Side-chain changes in a nanobody against a Sphingomonas protein

The target was a plasmid stabilization protein from an unclassified Sphingomonas.

Target sequence: MILRWSQTARDDLTDILLHIAADDPAMALRFIDGLTTVGEALLDAPRGYPIVDGIRAKNIRRRSYRGYGLYYRVMGERLTILRVLHGARDVHSLLDKNPATD

Starting nanobody sequence: EVQLVESGGGLVQTGDSLRLSCAASGSTGGFKAYAWFRQAPGKQRELVARVNSRGTTSYADFAKVRFTISRDTAKQTVYLQMSSLRPEDTAVYYCAVAIDLLLYWGQGTQVTVSS

Co-folded model of the target and the binder:
């Protein structure tokens, strides 16, 4: 199974990095390292996390990490991380309006 | 090795416009996003504006109307166009770039807005 980060998920990561870097650049780098490590670890249990309900896109799963959700899909032998969003965001609106399919 | 060279700062009057430039060198390829930060004396550094690899921009509330971030991908240069400058915009302005999730900073350029 191959892990892939969508273009939109990569943009989400850089937005998070730059947002935190205003206060603490070293913490921003460690936080992003934590997020990417958790994303890579999805390959250990690809279907081990809950499916997101109430959206048009099917088979999107979410893993939480420190107030963020990693939103991903498994199709065949590919695991694609679609978005990385803060838990206070309206994920239904963001996932339905801007599906991060690269 | 990545280097950032900022220019365009200076002393201006209230109401003036100023364009800051930040040229990046030393990196070939990779996923790039640029940002401008500022820090006034005695204050915390704050994000002014950012632009991601796809050209999507985001601004701090104080900058939304008066400032515009843009980039020239061919020159690896990011700009901050500042208009209707006010004394509270006085700060050192820093360019930052995230390349493949690594963060690089410029040395900063002073902007001073007189009454």
């Amino acid at each position: 199974m191959i892990l892939r980060w969508s273009q939109t998920a990569r943009d989400d990561l850089t937005d998070i990095l730059l947002h935190i870097a205003a206060d603490d650049p070293a913490m921003a780098l460690r936080f992003i390292d934590g997020l990417t490590t958790v994303g890579e670890a999805l390959l250990d249990a690809p279907r081990g996390y809950p499916i997101v309900d109430g959206i048009r896109a099917k088979n999107i799963r979410r893993r939480s990490y420190r107030g963020y959700g990693l939103y991903y899909r498994v199709m065949g032998e590919r695991l694609t991380i679609l978005r990385v969003l803060h838990g206070a965001r309206d994920v239904h609106s963001l996932l339905d309006k801007n599906p991060a399919t690269d | 090795e990545v280097q950032l060279v900022e220019s365009g700062g200076g002393l201006v009057q209230t109401g003036d416009s100023l364009r800051l430039s930040c040229a990046a060198s030393g990196s070939t390829g990779g996923f790039k996003a640029y940002a401008w930060f500022r820090q006034a004396p005695g204050k915390q550094r704050e994000l002014v504006a950012r632009v991601n690899s796809r050209g999507t921009t985001s601004y701090a509330d104080f900058a939304k109307v008066r400032f515009t971030i843009s980039r020239d991908t061919a020159k690896q240069t990011v700009y901050l166009q500042m208009s209707s400058l006010r004394p509270e915009d006085t700060a050192v302005y820093y360019c930052a770039v995230a390349i493949d999730l690594l963060l690089y900073w410029g040395q900063g350029t002073q902007v001073t807005v007189s009454s």

All structures and effects on binding described here were computed, and are best read as plausible estimates rather than measurements.

The first design changed arginine 54 to glycine in the binder's CDR2 (numbered sequentially along the chain), and the verdict was reduced predicted binding. Arg54 had rested against target Gln7 and formed a salt bridge with target Asp11. With glycine the binder could not be placed reliably, suggesting that the arginine helped anchor it. The starting sequence remained the template, the best design so far and the basis for the next change.

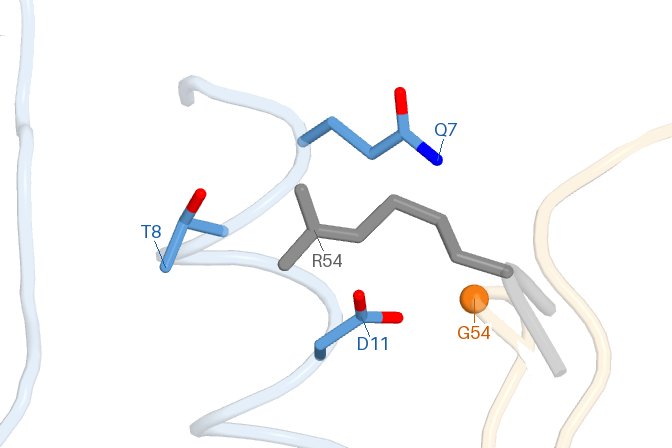
Arginine 54 (gray) to glycine (orange), with target Gln7, Thr8 and Asp11 in blue. Here and below, any dashes link polar atoms that lie close in one sampled model; only those that persist from model to model count as bonds in the text.

With alanine 98 changed to valine in CDR3, predicted affinity increased greatly relative to the template. Alanine had only grazed target Leu17 and Leu18, whereas valine packed against both and against target Thr14, probably filling a hydrophobic gap. Elsewhere, binder Phe37 gained contact with target Leu18, and binder Leu101 lost contact with target Thr14. This design became the template.

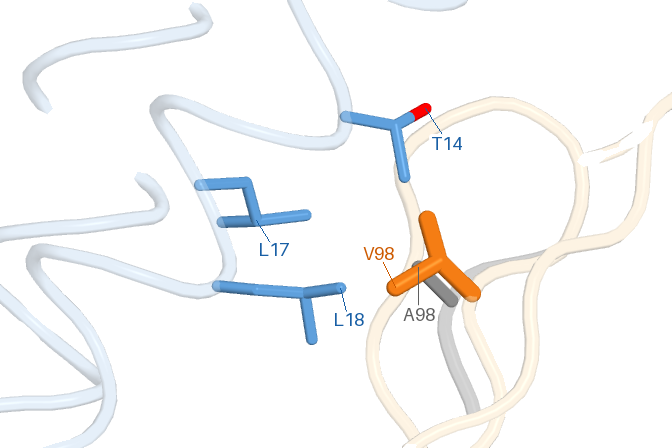
Alanine 98 to valine, with target Thr14, Leu17 and Leu18.

In this binder, changing lysine 32 to asparagine in CDR1 boosted predicted binding. Lysine had made no stable contact, while asparagine settled against target Thr14, where a shorter polar group without positive charge may have fitted more easily. Binder Leu47 also reached target Leu18, although binder Phe31 and Asn52 stopped packing against target Asp11, and Phe31 against target Arg10. The change was carried forward.

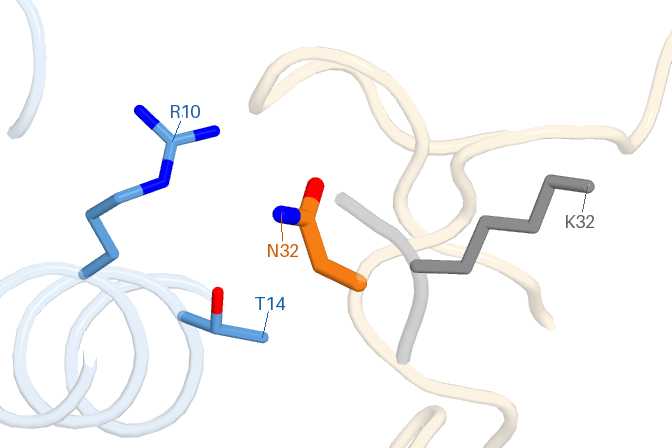
Lysine 32 to asparagine, with target Arg10 and Thr14.

In the model, changing asparagine 32 to glutamine appeared to leave the binder no better or worse at binding the target. Both amides lay against target Thr14, so the extra methylene seemed to be tolerated without adding anything. The template kept Asn32.

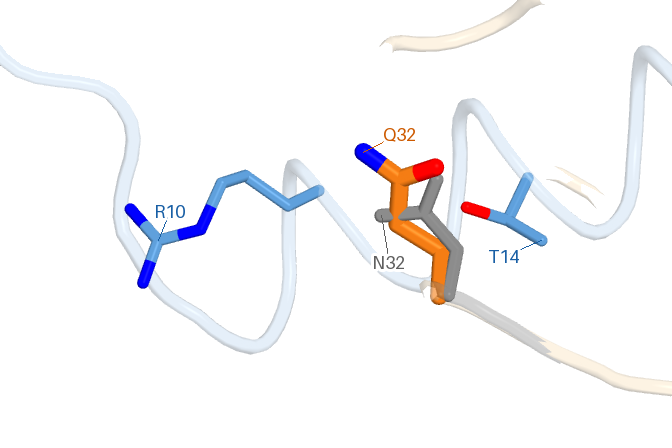
Asparagine 32 to glutamine, with target Arg10 and Thr14.

When leucine 103 to threonine was assessed in CDR3, the binder was predicted to underperform the template by a wide margin. Leucine had lightly touched target Leu18, Ala21, Pro25 and Leu29, while threonine only brushed target Leu17. Such faint contacts hardly explained so large a loss, though leucine may have sheltered a nonpolar patch that a small polar residue could not. Leu103 was retained.

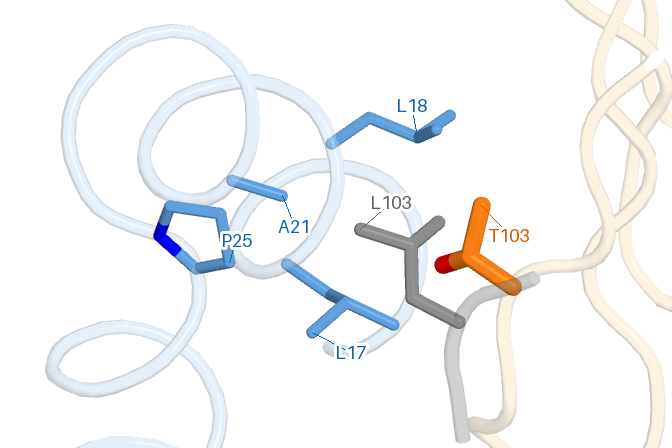
Leucine 103 to threonine, with target Leu17, Leu18, Ala21 and Pro25.

The verdict on returning valine 98 to alanine was reduced predicted binding. Close packing against target Thr14, Leu17 and Leu18 gave way to glancing contact with Thr14 and Leu17. Binder Leu101 regained target Thr14, but this apparently did not make up for the missing methyl groups, and Val98 stayed.

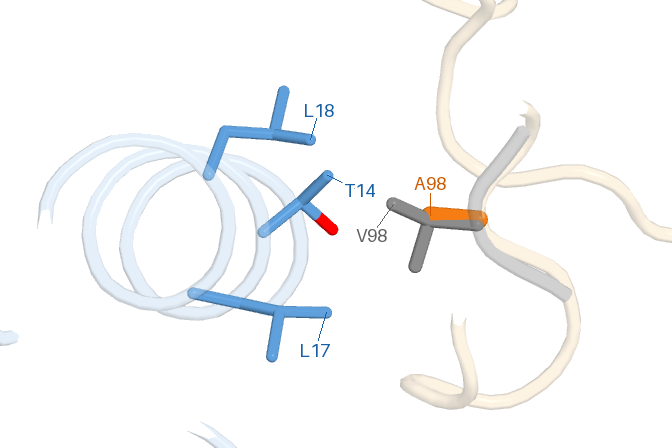
Valine 98 to alanine, with target Thr14, Leu17 and Leu18.

With leucine 102 changed to arginine in CDR3, computed affinity roughly matched that of the template. Either side chain only skimmed target Leu29, which suggested a peripheral position with room for a charge. The change was not kept.

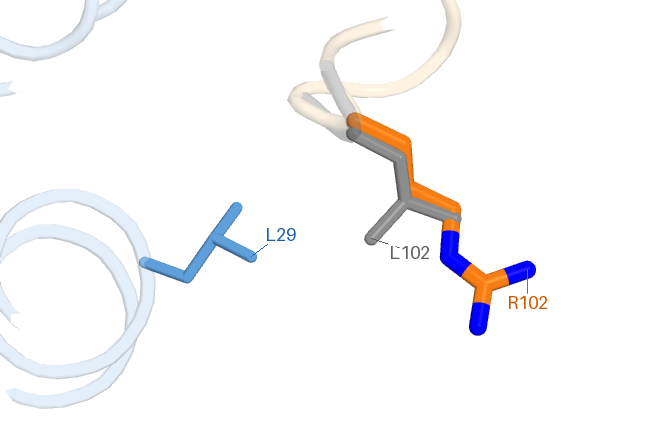
Leucine 102 to arginine, with target Leu29.

In the binder's CDR1, changing glycine 30 to arginine strengthened predicted binding. Glycine had lacked a consistent partner, whereas arginine lay against target Arg10 despite their shared positive charge. Binder Ser53 gained a hydrogen bond to target Gln7, and binder Leu47 lost contact with target Leu18. Arginines can stack together, and the added contacts may have outweighed the repulsion. This design became the template.

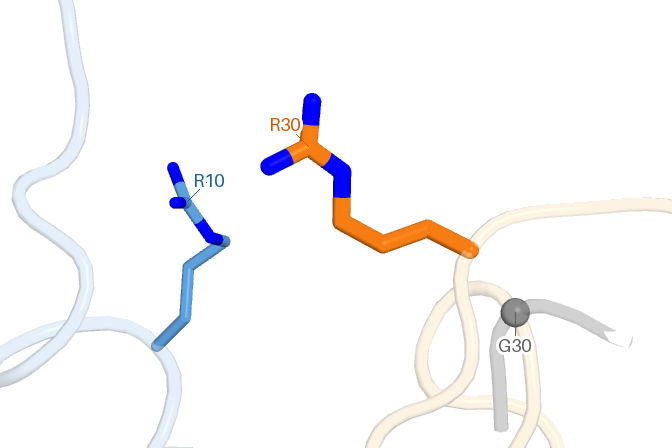
Glycine 30 to arginine, with target Arg10.

In the model, changing alanine 33 to methionine in CDR1 appeared to leave the binder much worse at binding the target. Methionine pressed against target Thr14 and Leu18, which alanine had scarcely reached, and binder Asn52 met target Asp11. However, binder Arg30 and Asn32 lost their packing against target Arg10 and Thr14, respectively. The added bulk probably displaced the loop, and the change was dropped.

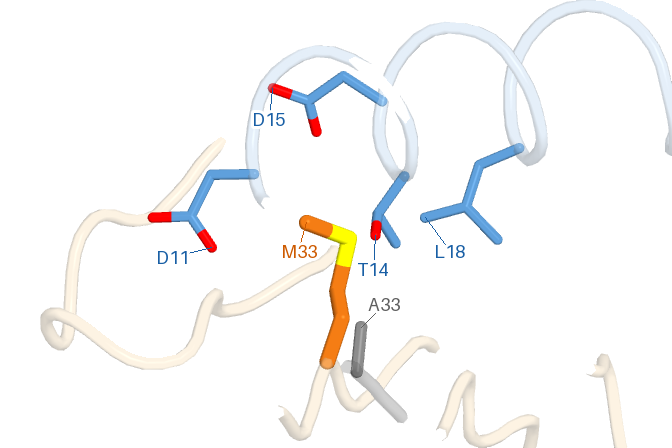
Alanine 33 to methionine, with target Asp11, Thr14, Asp15 and Leu18.

When arginine 50 to tyrosine was assessed in CDR2, the binder was predicted to perform like the template. A salt bridge to target Asp15 became a hydrogen bond with added packing, and contact with target Leu18 persisted. Binder Leu47 gained target Leu18 and His19, while binder Val98 lost target Thr14. These exchanges seemed to cancel, and Arg50 remained.

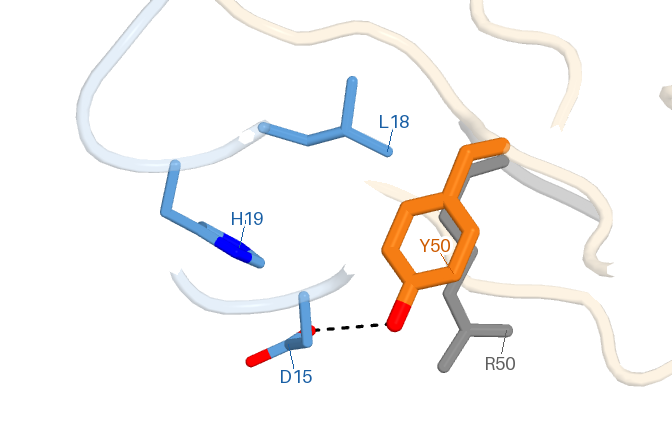
Arginine 50 to tyrosine, with target Asp15, Leu18 and His19.

The verdict on changing asparagine 52 to histidine in CDR2 was essentially unchanged predicted binding. Asparagine had only brushed target Asp11, whereas histidine packed against it and hydrogen-bonded to target Asp15. Binder Ser53 lost its hydrogen bond to target Gln7, possibly offsetting the gain. The template kept Asn52.

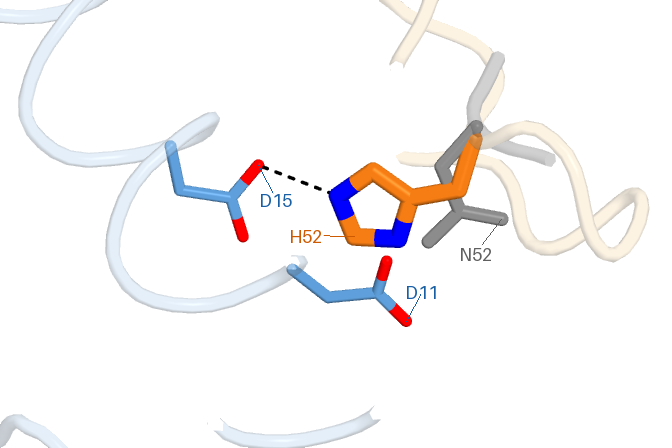
Asparagine 52 to histidine, with target Asp11 and Asp15.

With serine 53 changed to alanine in CDR2, predicted affinity stayed about level with the template. Removing the hydroxyl reduced a hydrogen bond with target Gln7 to a light touch. That bond was apparently worth little, as is common where water can substitute. The change was not adopted.

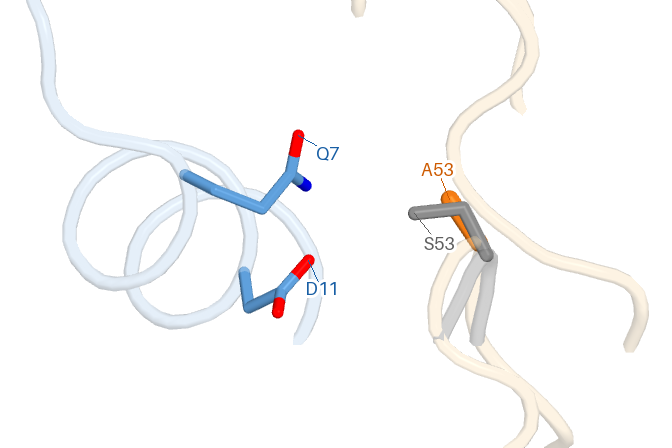
Serine 53 to alanine, with target Gln7 and Asp11.

In this binder, changing valine 98 to leucine sharply reduced predicted binding. Leucine kept contact with target Thr14 and Leu17 but lost target Leu18, while binder Leu103 came to rest against target Leu17. Since alanine had also fared worse, the site seemed to select for valine's size and shape as well as its hydrophobicity. Val98 was retained.

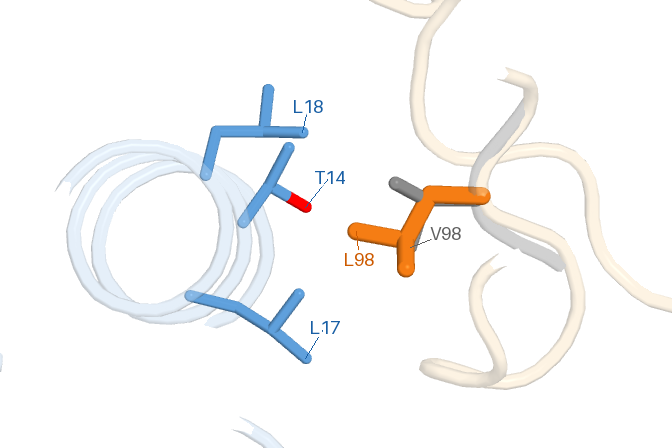
Valine 98 to leucine, with target Thr14, Leu17 and Leu18.

As modelled, changing asparagine 32 to aspartate left binding about where it had been. Aspartate preserved the packing against target Thr14 and added a salt bridge to target Arg10. That arginine also gained a salt bridge from binder Asp100 and packing from binder Leu101, and binder Arg30 hydrogen-bonded to target Gln7. The contacts did not explain the lack of benefit, though stripping water from charged groups can be costly. Asn32 stayed.

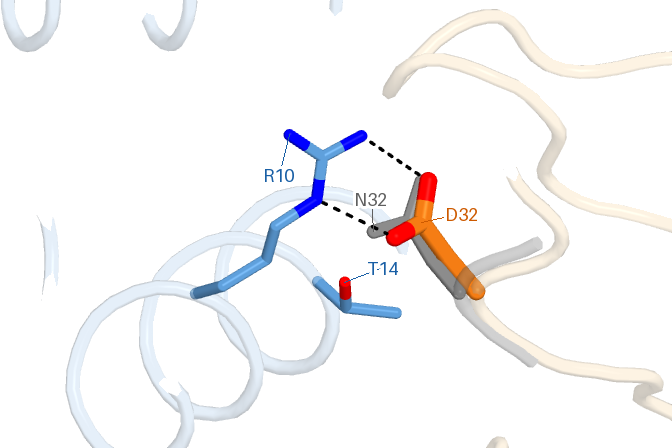
Asparagine 32 to aspartate, with target Arg10 and Thr14.

When leucine 103 to valine was assessed, the binder was predicted to underperform the template. Valine packed against target Leu17 but gave up leucine's light contacts with target Leu18, Ala21 and Leu29. The loss was milder than with the similarly shaped but polar threonine, suggesting that both reach and hydrophobicity mattered. The template kept Leu103.

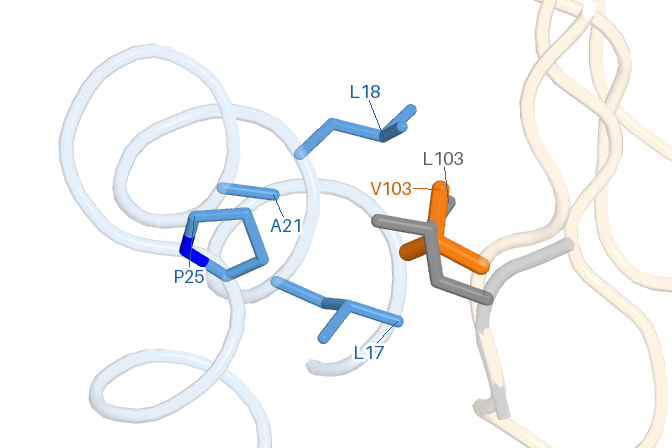
Leucine 103 to valine, with target Leu17, Leu18, Ala21 and Pro25.

For leucine 101 to phenylalanine in CDR3, the verdict was little difference in predicted binding. The ring preserved leucine's packing against target Leu13 and Ile32 and extended to target Arg10, while binder Asn52 gained a hydrogen bond to target Asp11. The site seemed to accept a larger hydrophobic group without rewarding it, and Leu101 remained.

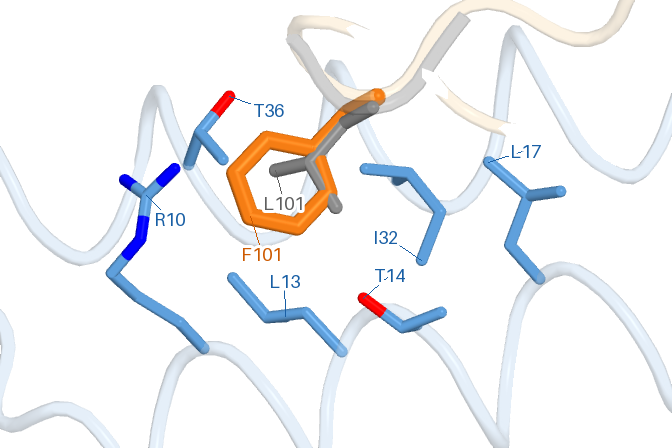
Leucine 101 to phenylalanine, with target residues including Arg10, Leu13 and Ile32.

With leucine 101 changed to glycine, predicted affinity decreased relative to the template. Packing against target Leu13 and Ile32 disappeared, leaving only marginal contact with target Leu17 and Leu29. Binder Leu47 gained target Leu18, but this apparently could not replace a large nonpolar side chain at position 101. The change was discarded.

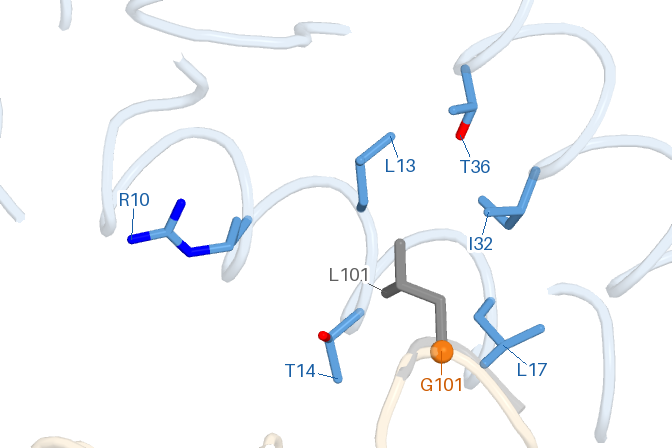
Leucine 101 to glycine, with target residues including Leu13, Leu17 and Ile32.

In this binder, changing asparagine 32 to threonine weakened predicted binding. Threonine kept the contact with target Thr14 and even added a hydrogen bond to it, so the contacts did not account for the result. Its branching next to the backbone, absent from asparagine, glutamine and aspartate, may have suited the loop poorly. Asn32 was retained.

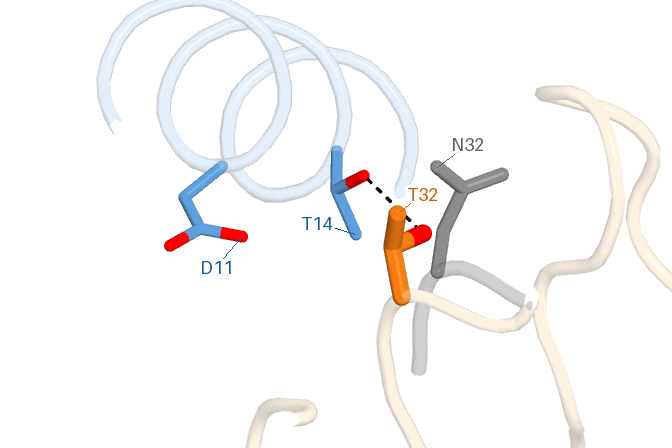
Asparagine 32 to threonine, with target Asp11 and Thr14.

In the model, changing alanine 35 to phenylalanine in CDR1 appeared to leave the binder far worse at binding the target. Alanine had sat directly against target Leu18, and with phenylalanine no dependable arrangement of the complex emerged. The ring probably had no room there, and the template stood.

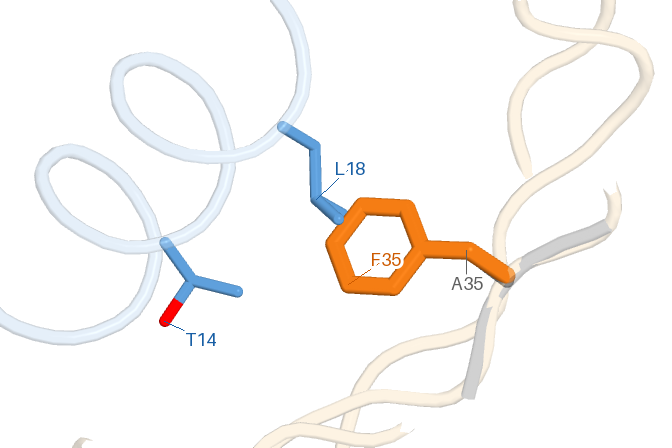
Alanine 35 to phenylalanine, laid onto the template's pose, with target Thr14 and Leu18.

The best design overall combined alanine 98 to valine, lysine 32 to asparagine and glycine 30 to arginine. It was predicted to bind far better than the starting nanobody, and its interface was modelled with confidence.

Final nanobody sequence: EVQLVESGGGLVQTGDSLRLSCAASGSTGRFNAYAWFRQAPGKQRELVARVNSRGTTSYADFAKVRFTISRDTAKQTVYLQMSSLRPEDTAVYYCAVVIDLLLYWGQGTQVTVSS

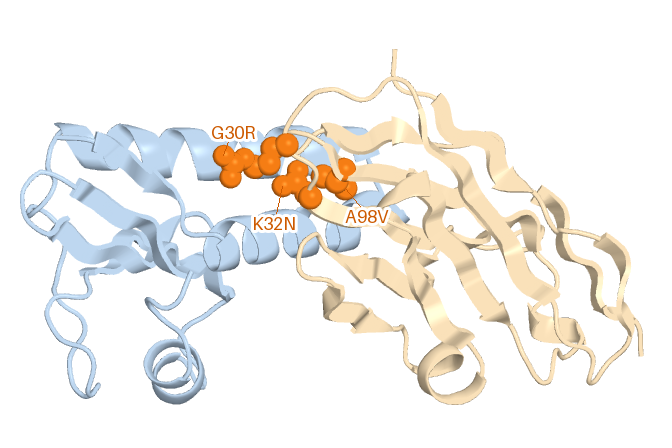
The final complex, with the target in pale blue, the binder in pale orange and the side chains that differ from the start as orange spheres.

The predictions favored a close hydrophobic fit to the target's helical surface around Thr14, Leu17 and Leu18. On the binder, this meant valine at position 98, small alanines at 33 and 35, and leucine at 103, together with leucine or phenylalanine at 101 to cover target Leu13 and Ile32. Binder framework residues Phe37, Gln44 and Trp105 extended the interface to target Ala22, Asp23 and Pro25, but were never varied.

On the polar side, the predictions favored binder Arg54 opposite target Asp11, binder Arg30 against target Arg10, and asparagine, glutamine or aspartate at binder position 32. Arginine or tyrosine at binder position 50 served about equally against target Asp15, and binder positions 52, 53 and 102 tolerated the changes tried. The binder changes they disfavored were added bulk at 33, 35 or 98, smaller side chains at 54, 98, 101 or 103, and lysine or threonine at 32.